# Antibody Fv substitutions against a YodL-like protein

The target was a YodL-like protein from Bacillaceae.

Target sequence: MSHPLTITSKRRTIETQGYDITLLQTPRIGQKKGYRSVYRLNVDAACHDEAMYEVFRRFNVKELMPKDTEARYIRTGDILYFDEGLEGMTYYRLQPEGWKKIGRVHVR

Starting Fv (heavy chain H: and light chain L:, each numbered sequentially): VH: QVQLVQSGAEVKKPGASVKVSCKASGYTLTGSVINWVRQAPGQGLEWMGDISFGSGVTQYDKKFQGRVTMTRDTSISTAYMELSRLRSDDTAVYYCARINLRSPDWLTLDVWGQGTTVTVSS VL: DIQMTQSPSFLSASVGDRVTITCRASQGTNEYLAWYQQKPEKAPKRLIYAASSLASGVPSRFSGSGSGTEFTLTISSLQPEDFATYYCQQLFGVPYTFGQGTKLEIK

Backbone model:
Amino acid sequence: MSHPLTITSKRRTIETQGYDITLLQTPRIGQKKGYRSVYRLNVDAACHDEAMYEVFRRFNVKELMPKDTEARYIRTGDILYFDEGLEGMTYYRLQPEGWKKIGRVHVR
Amino acid sequence: QVQLVQSGAEVKKPGASVKVSCKASGYTLTGSVINWVRQAPGQGLEWMGDISFGSGVTQYDKKFQGRVTMTRDTSISTAYMELSRLRSDDTAVYYCARINLRSPDWLTLDVWGQGTTVTVSS
Amino acid sequence: DIQMTQSPSFLSASVGDRVTITCRASQGTNEYLAWYQQKPEKAPKRLIYAASSLASGVPSRFSGSGSGTEFTLTISSLQPEDFATYYCQQLFGVPYTFGQGTKLEIK
């Protein structure tokens, strides 16, 4: 005995998810290699761009910075890395124009 | 066309609250950050706070913390700014303006609403 | 909070003049600095982002320069439609503060 097919129509909604993000910084400003993880966090956002903006604004305000981190204020050259498991890993470097996707080979 | 359209002018008494709306159209709303900026008569621009349209996460200038609430309704593409316990020096034009995080010219207010005049008088 | 100080607050100039407006930050903002033009009873209009990048549709007579704490907006040959109030804004650290404005009037 089969149930009739139910067709559901839903209004378009914006959904958020948790993003597993790692902030990478060099030990000193201006270094081009020696990137290391300085903080890892989960960010609820609707897309990568929103998640990276959330990191940007938290890590440029002393009151919002995690107290137990070695991270310095975020700056041009810093890297965010998204671990999405089966969907892969994505790396972004902060530039004046914003976060730019980069290849893993540039993370040294 | 990308637009931000705001609700109409408001006249309020001291102690009341005002809620200004900002309807966005013509672009993808995820990755949009709606900022609220006000301008008192004859004065400069004052940043109040922002809201990430997708997640609803907010940040406020501390001078408004406790009096301002920024929200959004994704189903109608609208952001809101509510200011409570109004006083006469809250008389200003209130603007919404966006940061488009998906643009290579991010971190700037590229599109502005037309402004909403709020007058607080006894 | 990052304080933004513009100079001059008021500027009188003639059509064809080269004008320069300066914006100083109380601490470094990297390149996260924007310039806006506002005409009476109108919303501000973006001119420059990232300190020196010209926004789409903005005439090439406008240019921005600077980094860190010192920034300038230059209009190379002033036109009648350029008489307005100009604001800088830092977008590095919350609150995203504006300069107090520079009113540019016709001489």

Binding was never measured, and all structures and outcomes below came from a structure prediction model.

## Candidate 1: L:glutamate 31 to serine, L:valine 94 to phenylalanine

In the starting template, L:Glu31 rested against target Pro96, and L:Val94 grazed target Val61. The model found the candidate about equally likely to bind. L:Phe94 packed against Val61, but L:Ser31 made no lasting contact and L:Asn30 lost its hydrogen bond to target Arg75, so gains and losses may have cancelled.

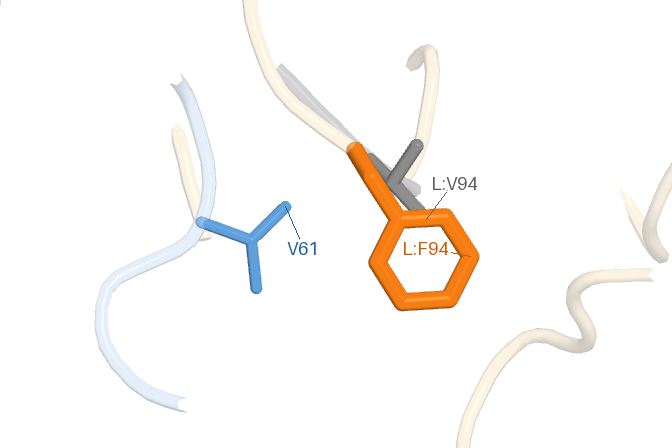
L:valine 94 to phenylalanine beside target Val61, with the old side chain gray, the new one orange and the target blue. Each close-up shows one of several predicted models, with close polar atoms joined by dashes; the description keeps to bonds found in a majority of the models.

## Candidate 2: H:glycine 54 to leucine, H:proline 104 to threonine

The H:Gly54 backbone hydrogen-bonded to target Glu50, while H:Pro104 brushed target Glu97. Binding became less likely, by the model. H:Leu54 kept the bond and met target Ile14, Ala46 and Glu50; H:Thr104 stayed peripheral. H:Thr30 and H:Phe53 both lost Ile14, suggesting crowding by leucine, though neither substitution was tested alone.

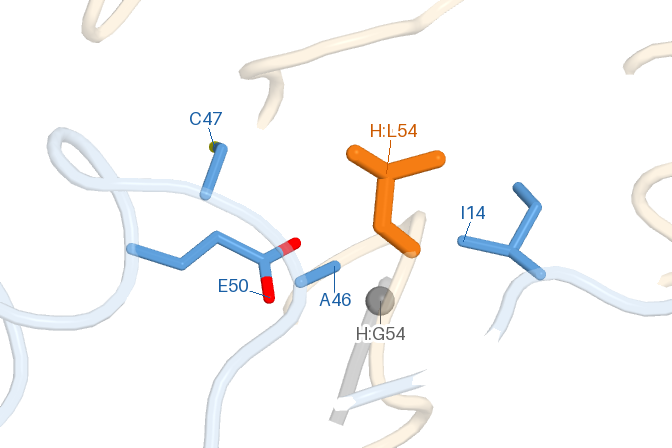
H:glycine 54 to leucine, with target Ile14, Ala46 and Glu50.

## Candidate 3: H:serine 55 to lysine

H:Ser55 also bonded to target Glu50 through its backbone. The model judged this candidate less likely to bind. Lysine kept that bond and reached target Thr16 and Asp44, but H:Thr30 left target Ala46 and H:Phe53 left target Ile14. The lost nonpolar packing perhaps outweighed the additions.

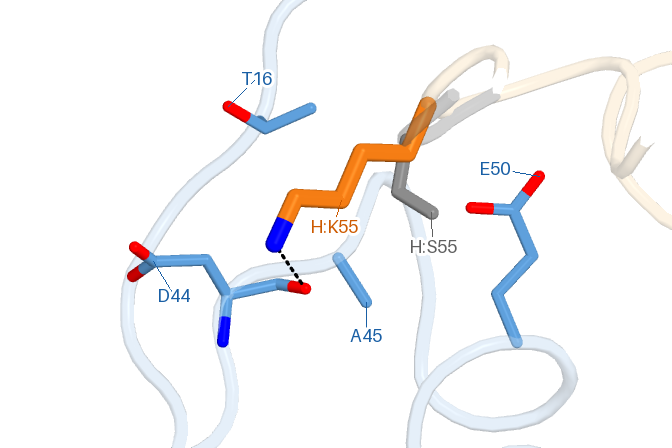
H:serine 55 to lysine, with target Thr16, Asp44 and Glu50.

## Candidate 4: H:glycine 54 to aspartate, L:tyrosine 96 to phenylalanine

The H:Gly54 backbone bonded to target Glu50, and L:Tyr96 to target Tyr53. The candidate was far less likely to bind, by the model. It could not be placed reliably, leaving no contacts to interpret. Repulsion between aspartate and Glu50, or loss of the tyrosine hydroxyl, could have contributed.

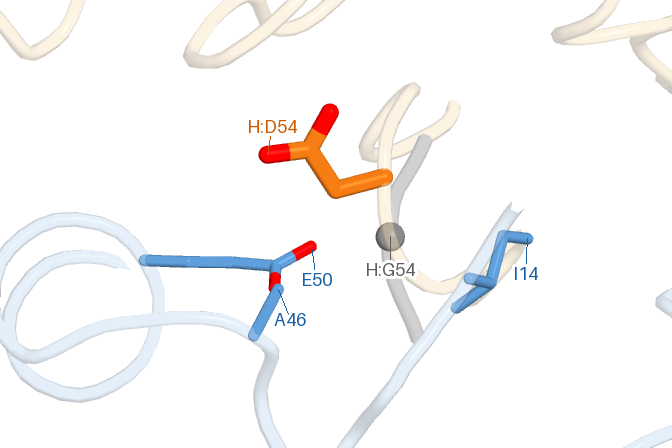
H:glycine 54 to aspartate, with target Ile14, Ala46 and Glu50.

## Candidate 5: L:asparagine 30 to glutamine

L:Asn30, in CDR-L1, hydrogen-bonded to target Arg75. The model rated this candidate more likely to bind, and it became the template. Glutamine lay against Arg75 and bonded to the target backbone at Ile74 and Thr76, which its extra methylene probably brought within reach.

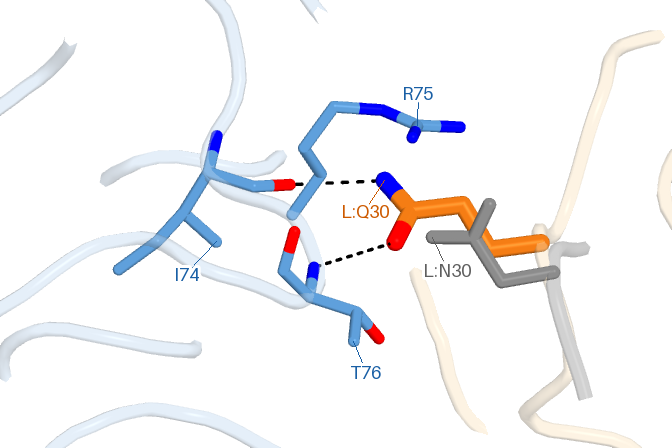
L:asparagine 30 to glutamine, with target Ile74, Arg75 and Thr76.

## Candidate 6: H:glycine 54 to threonine

H:Gly54, in CDR-H2, offered target Glu50 a backbone hydrogen bond. Replacing it lowered the modelled likelihood of binding. Threonine touched target Ala46 and bonded to Glu50, but H:Thr30 and H:Ser52 lost packing, and H:Asp50 lost its bond to target Tyr53. A side chain here seemed to disturb its neighbours.

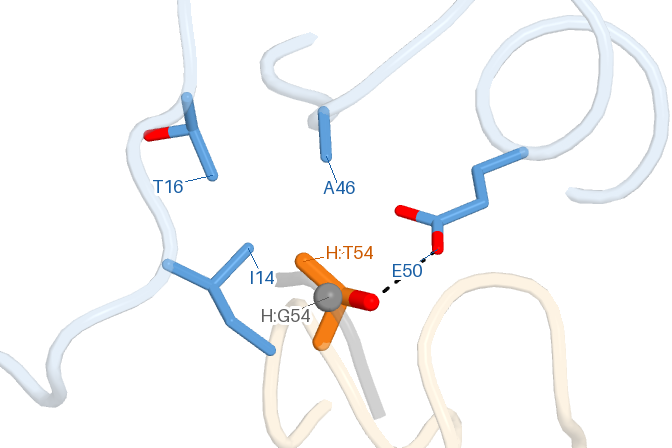
H:glycine 54 to threonine, with target Ile14, Thr16, Ala46 and Glu50.

## Candidate 7: L:tyrosine 96 to tryptophan

L:Tyr96, in CDR-L3, hydrogen-bonded to target Tyr53. Binding was predicted to be more likely, making this the new template. Tryptophan kept a bond to Tyr53 and also packed against it, while L:Tyr32 gained target Leu94. The indole plausibly helped by combining a hydrogen-bond donor with a broader surface.

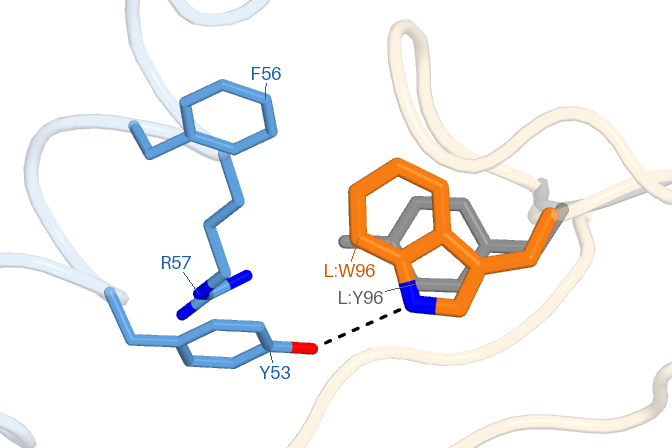
L:tyrosine 96 to tryptophan, with target Tyr53, Phe56 and Arg57.

## Candidate 8: H:serine 52 to threonine

H:Ser52 sat against target Glu50. The modelled chance of binding held level, and the template stayed. Threonine, similarly small and polar, made the same contact. Additions elsewhere, including a bond from the H:Gly31 backbone to Glu50, brought no evident benefit.

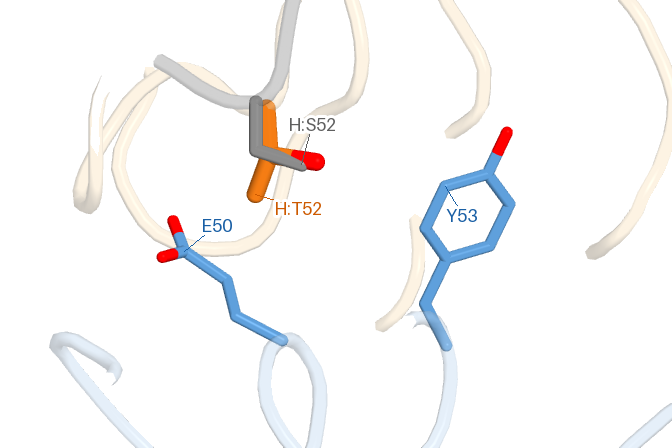
H:serine 52 to threonine, with target Glu50 and Tyr53.

## Candidate 9: L:valine 94 to serine

L:Val94 skimmed target Arg57, Val61 and Leu64. By the model, the candidate was about as likely to bind as the template. Serine only brushed Val61, and H:Gln59 lost its bond to Arg57. This edge position apparently contributed little.

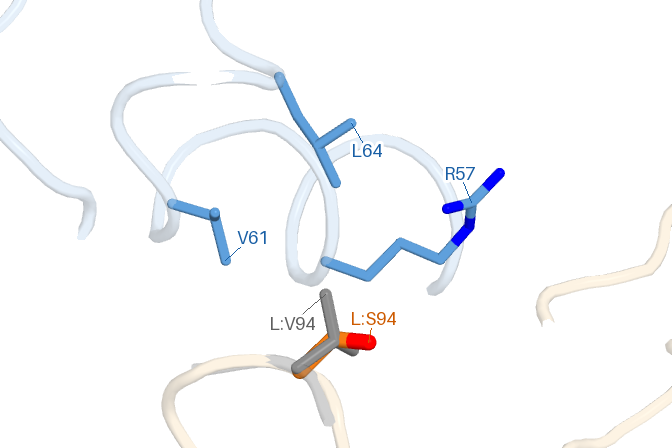
L:valine 94 to serine, with target Arg57, Val61 and Leu64.

## Candidate 10: L:glutamine 30 to aspartate

L:Gln30 touched target Arg75 and bonded to the backbone on either side. The predicted likelihood of binding hardly moved, so glutamine stayed. Aspartate bonded to both the backbone and side chain of target Thr76, seemingly an even exchange.

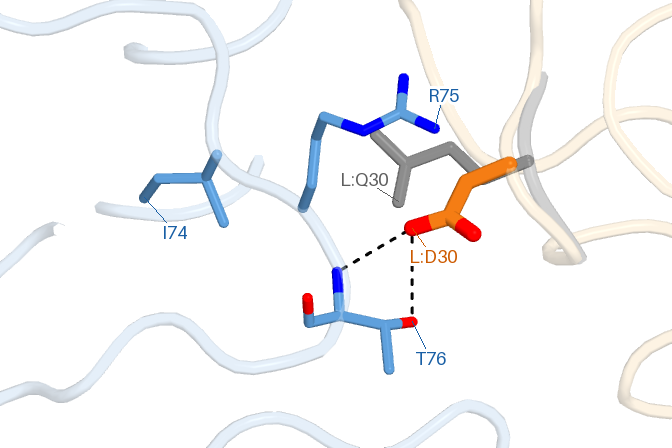
L:glutamine 30 to aspartate, with target Ile74, Arg75 and Thr76.

## Candidate 11: H:tryptophan 106 to threonine

H:Trp106, in CDR-H3, contacted target Phe56, Leu94, Glu97, Gly98 and Trp99 and bonded to the Glu97 backbone. The model saw binding as similarly likely, and the template was kept. Threonine gave up the packing but bonded to that backbone through both its main chain and side chain. This may have compensated, though the contacts did not fully explain the tolerance.

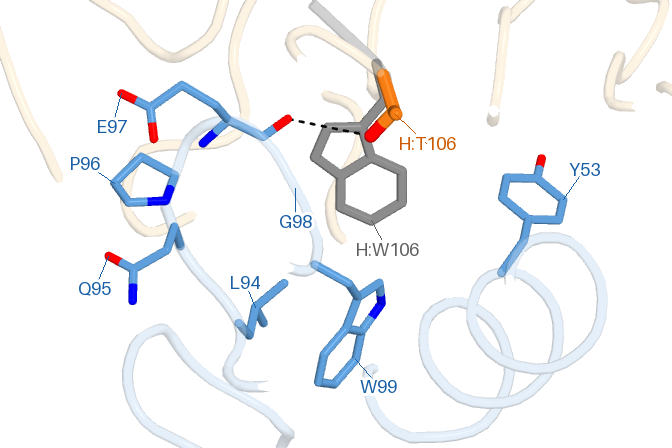
H:tryptophan 106 to threonine, with target Leu94, Glu97, Gly98 and Trp99.

## Candidate 12: L:glutamine 30 to aspartate, L:tyrosine 32 to phenylalanine

L:Gln30 engaged target Ile74 through Thr76. L:Tyr32 lay against target Phe56, Leu94 and Pro96, bonding to Thr76 and the Gln95 backbone. This candidate was more likely to bind, by the model, and became the template.

L:Asp30 bonded to Thr76, while L:Phe32 kept the ring contacts and packed against Thr76 too. L:Phe92 gained target Tyr73. Since aspartate alone had been neutral, phenylalanine appeared to make the difference, at least alongside it. Removing the hydroxyl may have let the ring settle while aspartate satisfied Thr76.

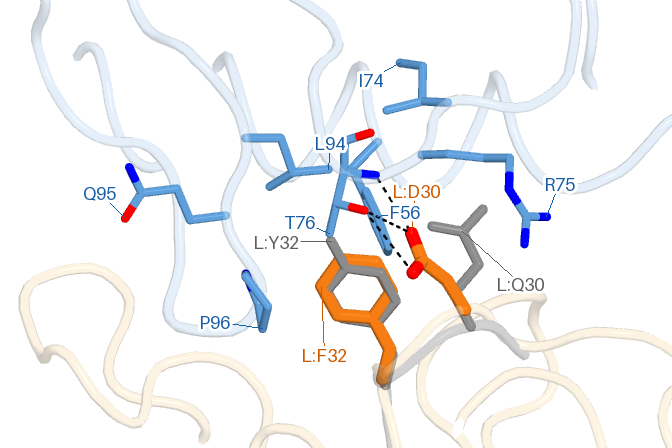
L:tyrosine 32 to phenylalanine and L:glutamine 30 to aspartate, with target Phe56, Arg75, Thr76, Leu94 and Pro96.

## Candidate 13: L:valine 94 to serine

In this template, L:Val94 packed against target Val61. The substitution left the computed chance of binding essentially unchanged and was not kept. Serine made only glancing contact, suggesting that this packing was dispensable.

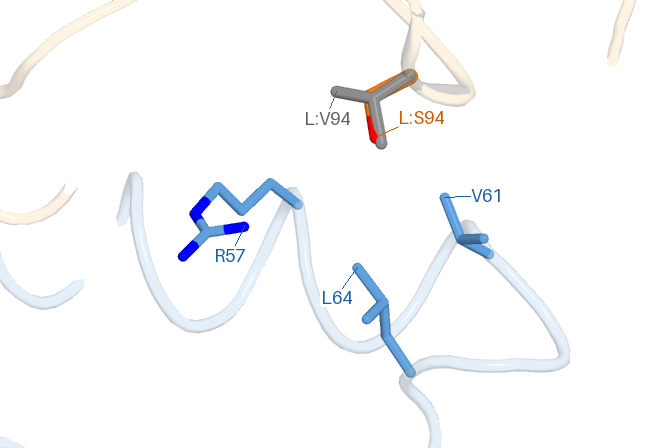
L:valine 94 to serine, with target Arg57, Val61 and Leu64.

## Candidate 14: H:serine 52 to threonine, H:asparagine 100 to tyrosine

H:Ser52 touched target Glu50, whereas H:Asn100 had no stable target partner. Binding was about as likely as before, by the model. H:Thr52 preserved its contact and H:Tyr100 found none, probably explaining the lack of effect.

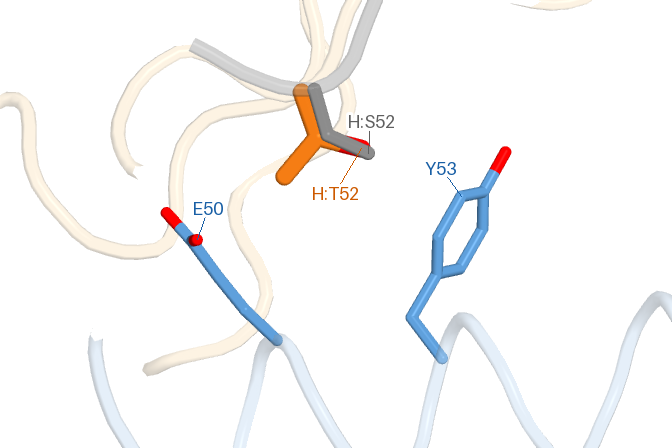
H:serine 52 to threonine, with target Glu50 and Tyr53.

## Candidate 15: H:serine 52 to threonine

The template still carried H:Ser52 against target Glu50. Threonine alone made no appreciable difference to the predicted likelihood of binding. It kept the contact, and the H:Gly31 backbone gained a bond to Glu50, possibly offset by H:Thr30 leaving target Ile14 and Ala46.

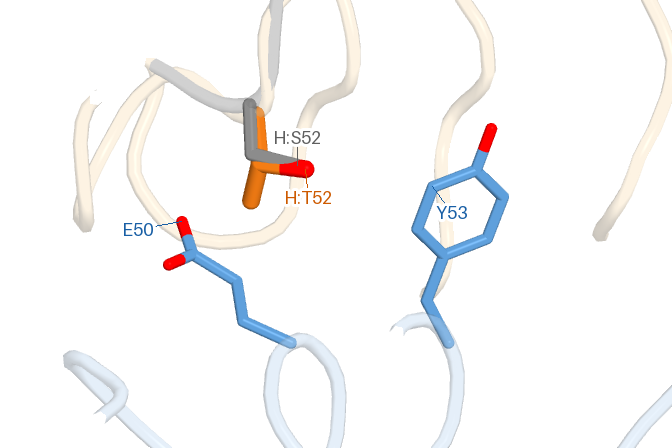
H:serine 52 to threonine, with target Glu50 and Tyr53.

## Candidate 16: H:phenylalanine 53 to histidine, L:phenylalanine 32 to valine

H:Phe53 leaned on target Ile14, and L:Phe32 covered target Phe56, Thr76, Leu94 and Pro96. The model found this candidate much less likely to bind. Histidine scarcely reached the target, valine retained only Pro96, and H:Trp106 lost Phe56. Reduced hydrophobic packing at either site could have been responsible.

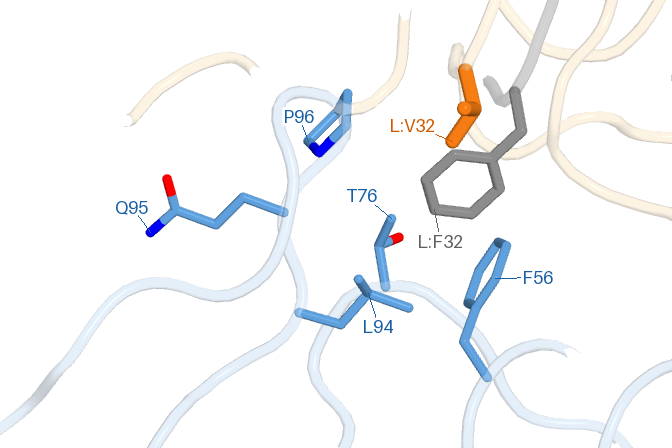
L:phenylalanine 32 to valine, with target Phe56, Thr76, Leu94 and Pro96.

## Candidate 17: H:tryptophan 106 to histidine, L:phenylalanine 32 to tryptophan

H:Trp106 and L:Phe32 shared target Phe56 and Leu94 among their contacts. The modelled likelihood of binding fell sharply. Histidine touched only target Gly98. L:Trp32 met target Phe56, Arg75 and Leu94 and bonded to the Pro96 backbone, but L:Asp30 lost its packing against target Thr76. Because H:Thr106 had been tolerated, excess bulk at L:32 was a plausible cause, although histidine could not be excluded.

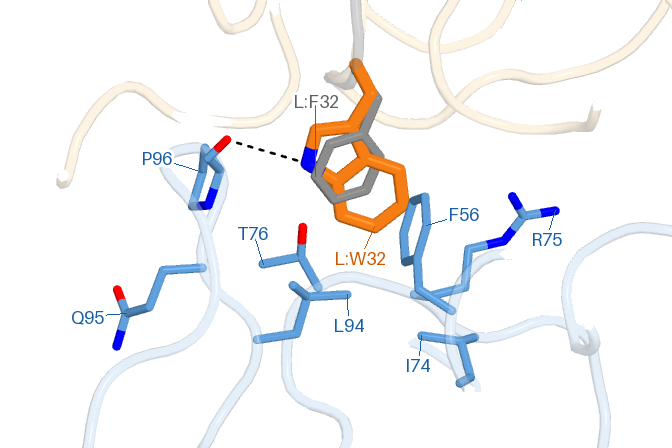
L:phenylalanine 32 to tryptophan, with target Phe56, Arg75, Thr76, Leu94 and Pro96.

## The design with L:Asp30, L:Phe32 and L:Trp96

Candidate 12 ranked highest and was far more likely to bind than the starting Fv, by the model. It carried L:asparagine 30 to aspartate, L:tyrosine 32 to phenylalanine and L:tyrosine 96 to tryptophan.

Final sequence: VH: QVQLVQSGAEVKKPGASVKVSCKASGYTLTGSVINWVRQAPGQGLEWMGDISFGSGVTQYDKKFQGRVTMTRDTSISTAYMELSRLRSDDTAVYYCARINLRSPDWLTLDVWGQGTTVTVSS VL: DIQMTQSPSFLSASVGDRVTITCRASQGTDEFLAWYQQKPEKAPKRLIYAASSLASGVPSRFSGSGSGTEFTLTISSLQPEDFATYYCQQLFGVPWTFGQGTKLEIK

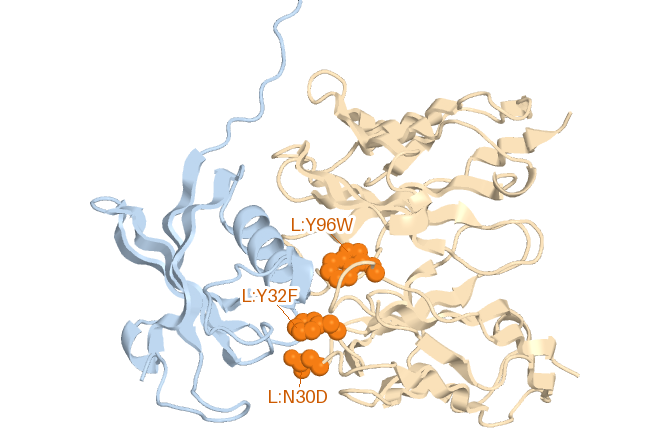
The final complex, with the target pale blue, the binder pale orange and side chains differing from the start as orange spheres.

The predictions favored aromatic contact with the target helix bearing Tyr53 and Phe56: tryptophan at L:96, which both packed and hydrogen-bonded, and phenylalanine at L:32, which also covered target Leu94 and Pro96. At L:30 they favored a polar side chain that bonded to target Thr76. The preferred heavy chain kept H:Gly54 and H:Ser55 with their backbones at target Glu50, H:Thr30 and H:Phe53 against target Ile14, and the untested H:Leu101 and H:Leu107 along the helix.

Serine at L:94 and threonine at H:52 or H:106 were tolerated. The predictions argued against adding a side chain at H:54 or lysine at H:55 and, from paired substitutions only, against shrinking or enlarging L:Phe32.